Point mutations in a minibinder designed against an HPt domain-containing protein

The starting design is a 66-residue helical minibinder modelled against a mostly helical surface of an HPt domain-containing protein from unclassified Elusimicrobiota. All structures and binding outcomes here are computational estimates, and none has been measured.

Target sequence: MPAYKISIDRDLEDLVPAYLENRRKELPEFFALAGAGNFDQLSKAGHKLAGSGGGYGFDRLSELGRRLEELALAEDRQGLEDCLAALKDYLENLEITYS

Starting design: QRPPREKLLEAIIKLMDKDYGGDKDLRELFRRLYDKFLERGGKAFLRYLERFKMLRKYAEEIKQLQ

Computed backbone of the complex, before any changes:
């Protein structure tokens, strides 16, 4: 039951699986950083996600990255947990078509 | 004369490395979009450059190459 249907440029098809795997591997660390209150590292992680997401065809990843960065700078722990849960939900429920 | 295209990508990557800490996924994306632009033109590379304020002047220079 896919939640997020994404159409991506076929020229990126060979790059996208590794890009997504890297983002999924980072999730446990992001949750740990939020729990530890390491807001500086989370803000930097959000900045990086915002920069790359949309270019790979995932505009929502850039949106979530920008939110993560802003919430980390604000030291908003509840907002961070909610944002990370949304990121996890997105990364776990993608359905990609290449065109 | 328009600037050499290889020097343009090199300048862009240096700026992005400074701001994003040498993100490998970002570098790979820039290289792929740039190679596609050199091969077939199109707007994908330009559109991505325009997402970054510090790179918008390079997007304008590349438009002149088309």
């Amino acid at each position: 039951m896919p939640a997020y249907k994404i159409s991506i440029d076929r020229d990126l098809e060979d790059l996208v699986p590794a890009y997504l795997e890297n983002r999924r591997k980072e999730l446990p660390e992001f949750f740990a950083l939020a729990g530890a209150g390491n807001f500086d590292q989370l803000s930097k992680a959000g900045h990086k996600l915002a920069g790359s997401g949309g270019g790979y065809g995932f505009d929502r990843l850039s949106e979530l990255g920008r939110r993560l960065e802003e919430l980390a700078l604000a030291e908003d722990r509840q907002g961070l947990e909610d944002c990370l849960a949304a990121l996890k939900d997105y990364l776990e429920n993608l359905e990609i078509t290449y065109s | 004369q328009r600037p050499p295209r290889e020097k343009l990508l090199e300048a862009i990557i240096k700026l992005m490395d400074k701001d994003y800490g040498g993100d490998k996924d970002l570098r790979e994306l820039f290289r792929r979009l740039y190679d596609k632009f050199l091969e077939r033109g199109g707007k994908a590379f330009l559109r991505y450059l325009e997402r970054f304020k510090m790179l918008r002047k390079y997007a304008e220079e590349i438009k002149q190459l088309q």

The binder's second helix lies across target L12, L15, Y19 and Y56, with D25 near one end pairing with target R23, and R32 further along pairing with target D14. The first helix meets target H47 and K48, while the third helix and the following loop cover target G51, G54 and G55. Each candidate is made from, and compared with, the best design so far, called the working design. Mutations always refer to the binder.

For the binder in complex with the target, R32H is predicted to reduce affinity. Histidine at this second-helix position keeps the hydrogen bond to the backbone of target D11 and the packing on target L15, but loses the salt bridge to target D14. Being shorter and mostly uncharged, it is probably a poor partner for that carboxylate. The salt bridge from binder R51 to target D59 also disappears.

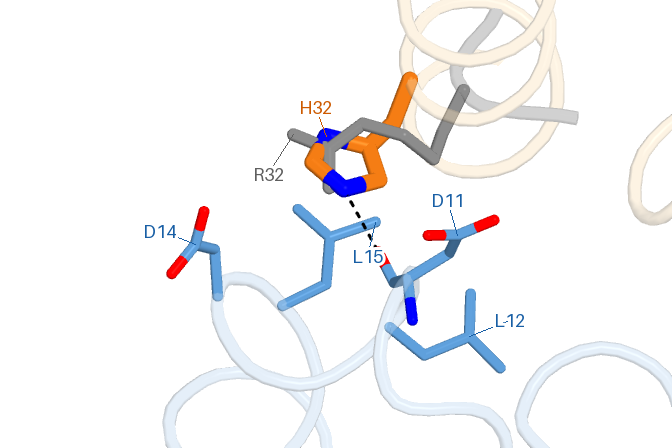
R32H beside target D11, L12, D14 and L15, with the old side chain gray, the new one orange and target residues blue. Throughout, dashed lines are the polar contacts of just the one model drawn; the discussion ignores those that don't recur across predictions.

The Y48M candidate is predicted to bind more strongly than the working design. In the third helix, tyrosine packs on target G55 and hydrogen-bonds to the backbone of target G51; methionine keeps only the packing. A flexible nonpolar chain may settle more easily against the flat surface that glycines leave. Y48M is carried forward.

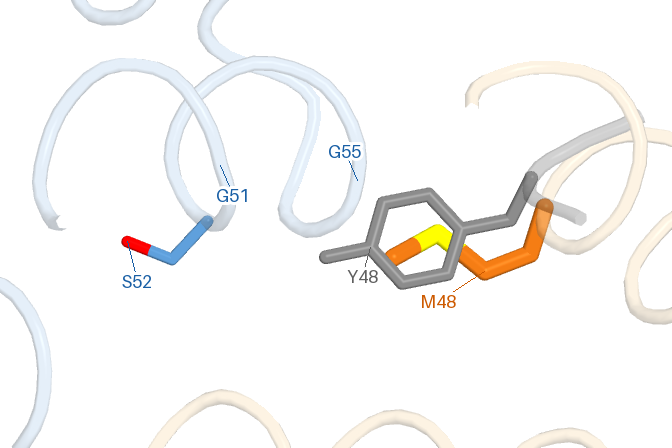
Y48M beside target G51, S52 and G55.

In modelled binding, R40I makes the binder inferior to the working design. This loop arginine forms a salt bridge with target D11, whereas isoleucine makes no lasting contact. The lost charge pair is the likely cost.

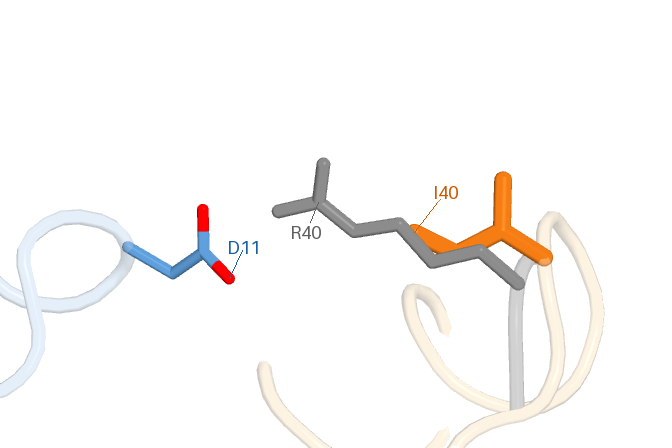
R40I beside target D11.

R51K is predicted to reduce affinity greatly. The third-helix arginine packs on target G54 and pairs with target D59. Lysine retains the charge but neither contact, and binder F52 also leaves target G51. The site appears to need arginine's reach and broad guanidinium group.

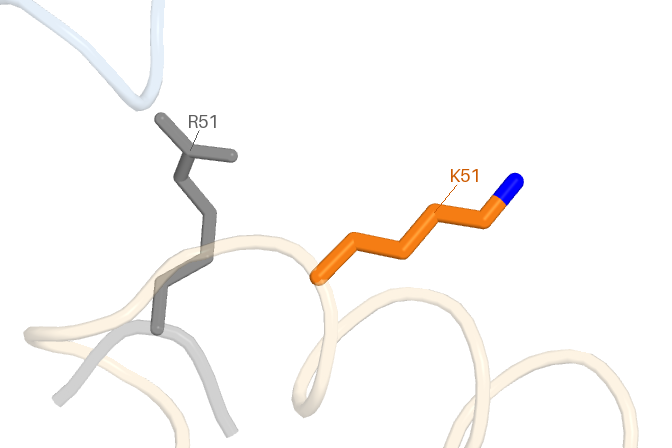
R51K, with the old binder laid onto the new pose and no target residue close enough to draw.

The Y20A+R32H candidate is expected to bind far more weakly than the working design. Alanine in the first helix gives up the tyrosine's packing on target H47 and G51, and histidine again loses target D14. A new salt bridge from binder R47 to target D9 evidently does not compensate. This pairing alone cannot apportion the loss.

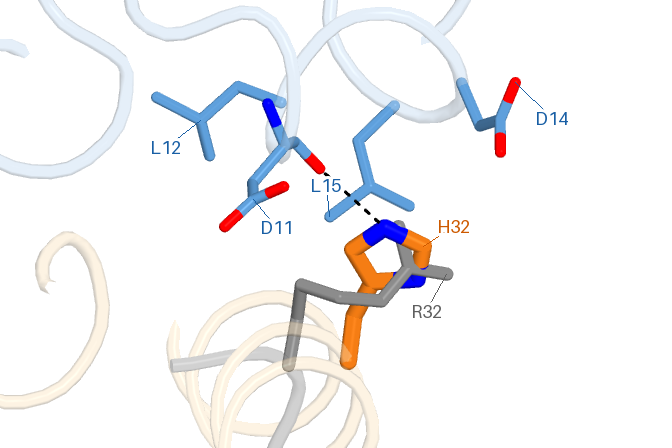
R32H beside target D11, L12, D14 and L15.

Y20A alone leaves the binder far below the working design in predicted binding. The aromatic ring covers target H47 and G51, whereas alanine only grazes target K48. With no other contact lost, the missing ring surface is the probable cause.

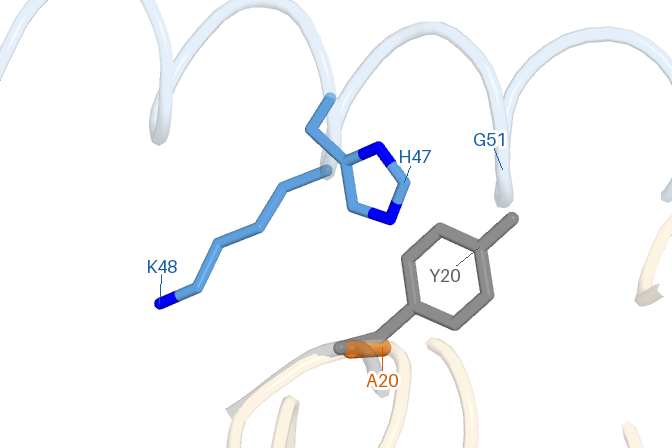
Y20A beside target H47, K48 and G51.

The L29V variant is computed to be strongly affinity-reducing. Leucine, in the middle of the second helix, packs among target L12, G55 and Y56. Valine is shorter and less suited to a helix, and may leave this hollow unfilled. The variant has no reliable pose, so its contacts cannot be read.

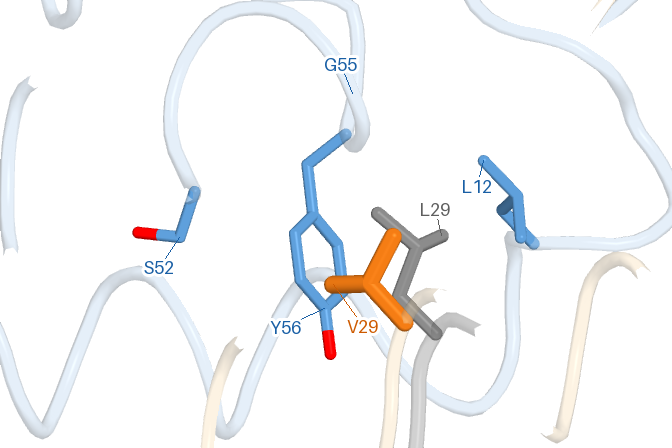
L29V laid onto the earlier design's pose, beside target L12, S52, G55 and Y56.

The E28I+M54V candidate is predicted to bind more tightly than the working design. In the second helix, isoleucine packs on target L15 as glutamate did, plausibly offering that leucine a better nonpolar partner. Binder loop position 54 makes no steady contact before or after. Neither mutation is tested alone, so the gain belongs to the pair, and both join Y48M in the working design.

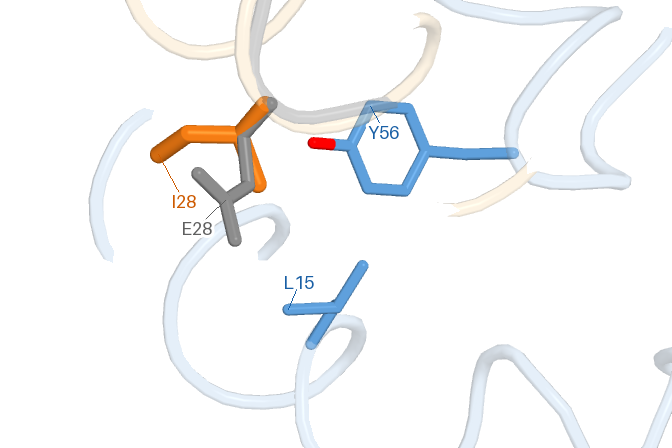
E28I beside target L15 and Y56.

F52N makes the modelled binding much poorer. The loop phenylalanine rests on target G51, while asparagine instead hydrogen-bonds to the backbone of target G54 and G55. Binder V54 and L55 move onto the glycines, and binder M48 and R51 lose their packing there. The new polar contacts seem a poor exchange for the original nonpolar cover.

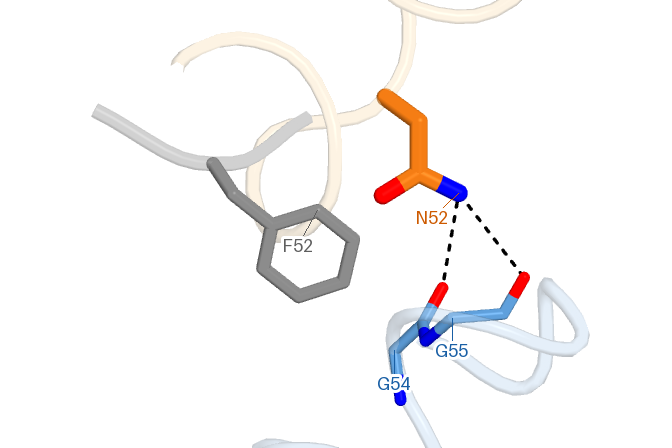
F52N beside target G54 and G55, with the old binder laid onto the new pose.

R32H, now on the updated working design, is predicted to lower affinity sharply. The salt bridge to target D14 is again missing. Binder L29 also loses target L12 and binder F52 loses target G51, while new contacts form around target D9 and L12. This wider disturbance may explain why the penalty is larger than in the starting design.

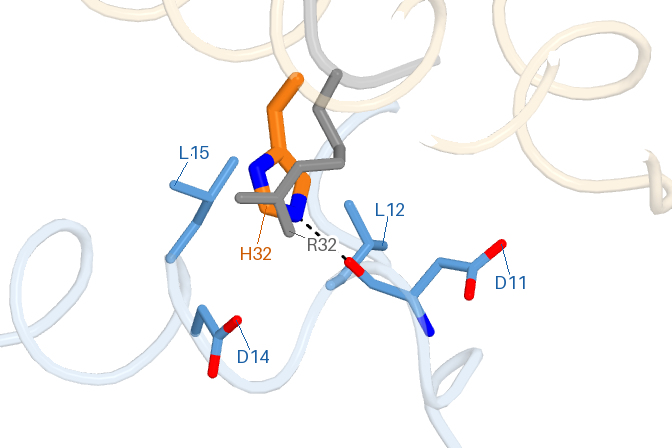
R32H beside target D11, L12, D14 and L15.

The D23F+R32H candidate is expected to bind much more weakly than the working design. In the loop after the first helix, phenylalanine packs on target K48 and S52, which aspartate only brushes. However, H32 lacks the salt bridge to target D14, the pose shifts, and binder D19 and Y20 lose their hold on target H47.

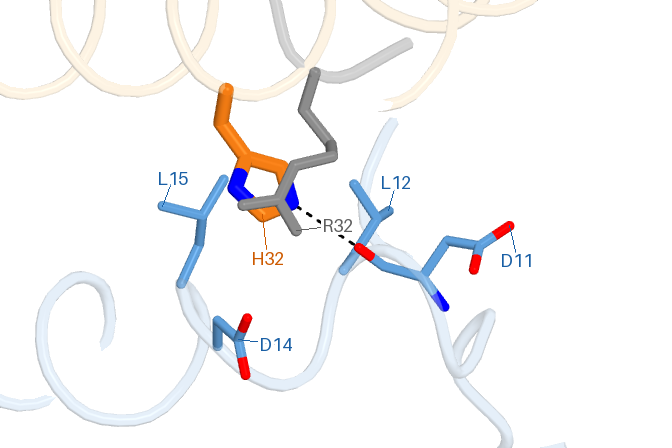
R32H beside target D11, L12, D14 and L15.

In predicted binding, A11E makes the binder far inferior to the working design. Neither residue at this first-helix position holds a target contact, yet binder D19 and Y20 lose target H47, and Y20 also loses target G51. The larger, charged side chain may disturb the binder's own helix packing, although the contacts do not establish this.

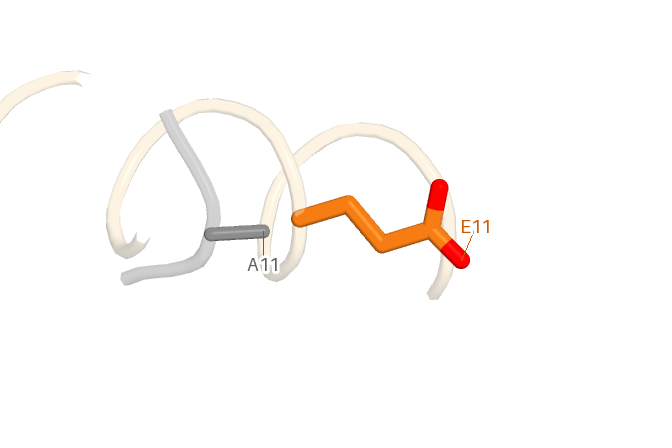
A11E, with the old binder laid onto the new pose and no target residue close enough to draw.

R40E+F52N is computed to cause a large loss of affinity. Glutamate cannot keep the salt bridge to target D11, although binder K36 takes over that pairing. Asparagine again trades packing on target G51 for hydrogen bonds to the target backbone, and binder R51 loses target G54 and D59. F52N alone is already very costly, so the share due to R40E is unclear.

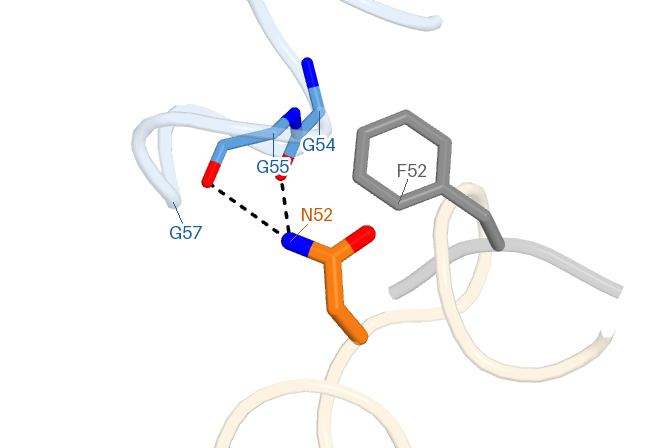
F52N beside target G54, G55 and G57, with the old binder laid onto the new pose.

The D23F candidate is predicted to bind about as strongly as the working design. Phenylalanine packs on target R23, K48 and S52, where aspartate has little contact. The added packing may be offset by removing a negative charge from a basic patch. D23F is not retained, and its neutrality points to R32H as the main liability in their earlier combination.

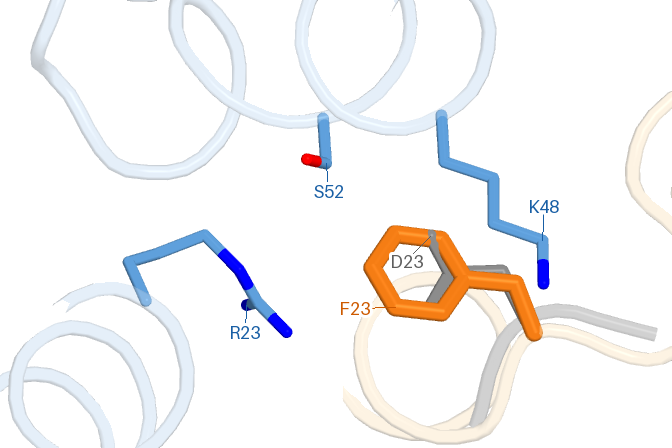
D23F beside target R23, K48 and S52.

R32H+D35R puts the binder far behind the working design in modelled binding. Position 35 of the binder's second helix has no steady contact as either residue, so the new arginine does not replace the lost salt bridge to target D14. The pose shifts, and binder Y20 leaves target H47 and G51.

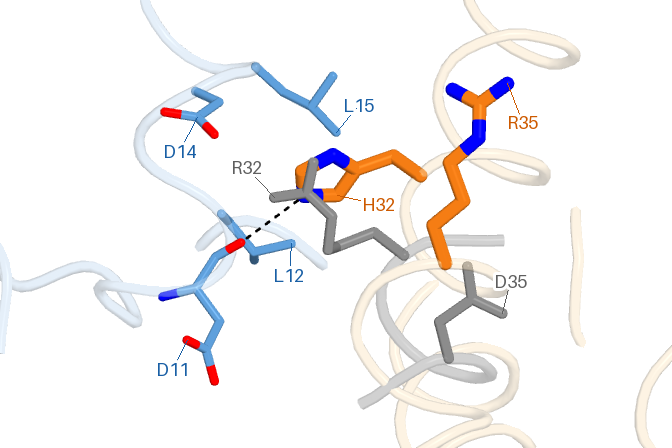
R32H and D35R, shown with target D11, L12, D14 and L15.

The K24E+R32H variant is predicted to weaken affinity greatly. Binder position 24, at the start of the second helix, stays clear of the target with either charge. The losses resemble those of R32H alone: the salt bridge to target D14, the hydrogen bond from binder D25 to target N22, and the packing of binder L29 on target L12.

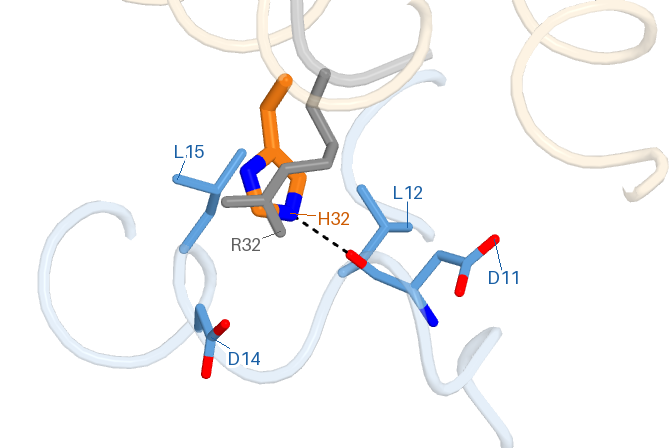
R32H beside target D11, L12, D14 and L15.

The D19L+R32M candidate is expected to bind far more weakly than the working design. In the first helix, D19 shares a backbone hydrogen bond with target H47, while R32 contacts target D11, D14 and L15. Methionine cannot form the salt bridge, but no dependable pose emerges, and the effects of the two mutations cannot be separated.

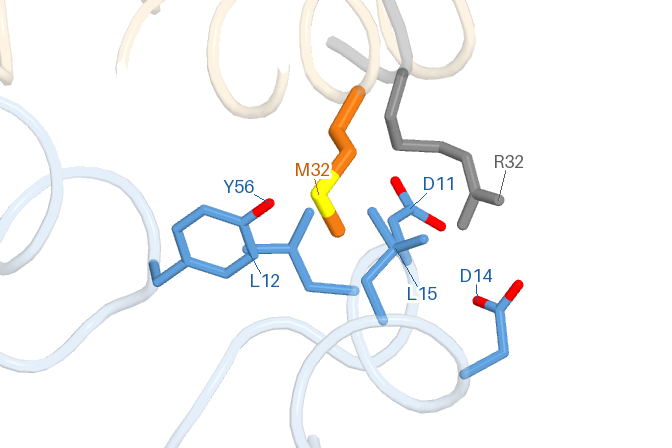
R32M laid onto the earlier design's pose, beside target D11, L12, D14, L15 and Y56.

The best design overall carries E28I+Y48M+M54V. It is predicted to bind far better than the starting design, and its interface is modelled with confidence.

Final design: QRPPREKLLEAIIKLMDKDYGGDKDLRILFRRLYDKFLERGGKAFLRMLERFKVLRKYAEEIKQLQ

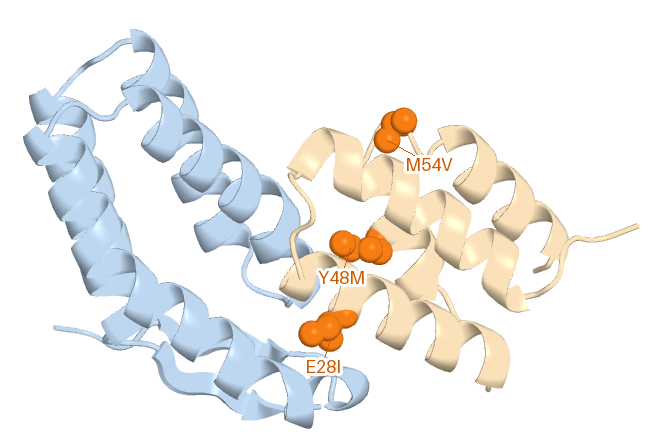
The whole final complex, with the target pale blue, the binder pale orange and side chains that differ from the start as orange spheres.

The predictions favor a binder that covers the target's glycine-rich face and neighbouring leucines with nonpolar side chains. These are an aromatic Y20 on target H47 and G51, a full-length L29 among target L12, G55 and Y56, M48 on target G55, and F52 on target G51. Binder I28 on target L15 fits this pattern, although it is supported only together with V54. Around this centre, the predictions favor arginines at binder positions 32, 40 and 51, facing target D14, D11 and D59 respectively. Binder D25 contacts target Y19, N22, R23 and Y56 but remains untested by mutation.

The changes to avoid, on these predictions, are shrinking binder Y20 or L29, making F52 polar, replacing the interface arginines (even with lysine at position 51), and placing glutamate at binder position 11. Extra contacts are not enough in themselves, since an aromatic residue at binder position 23 adds packing without a predicted gain.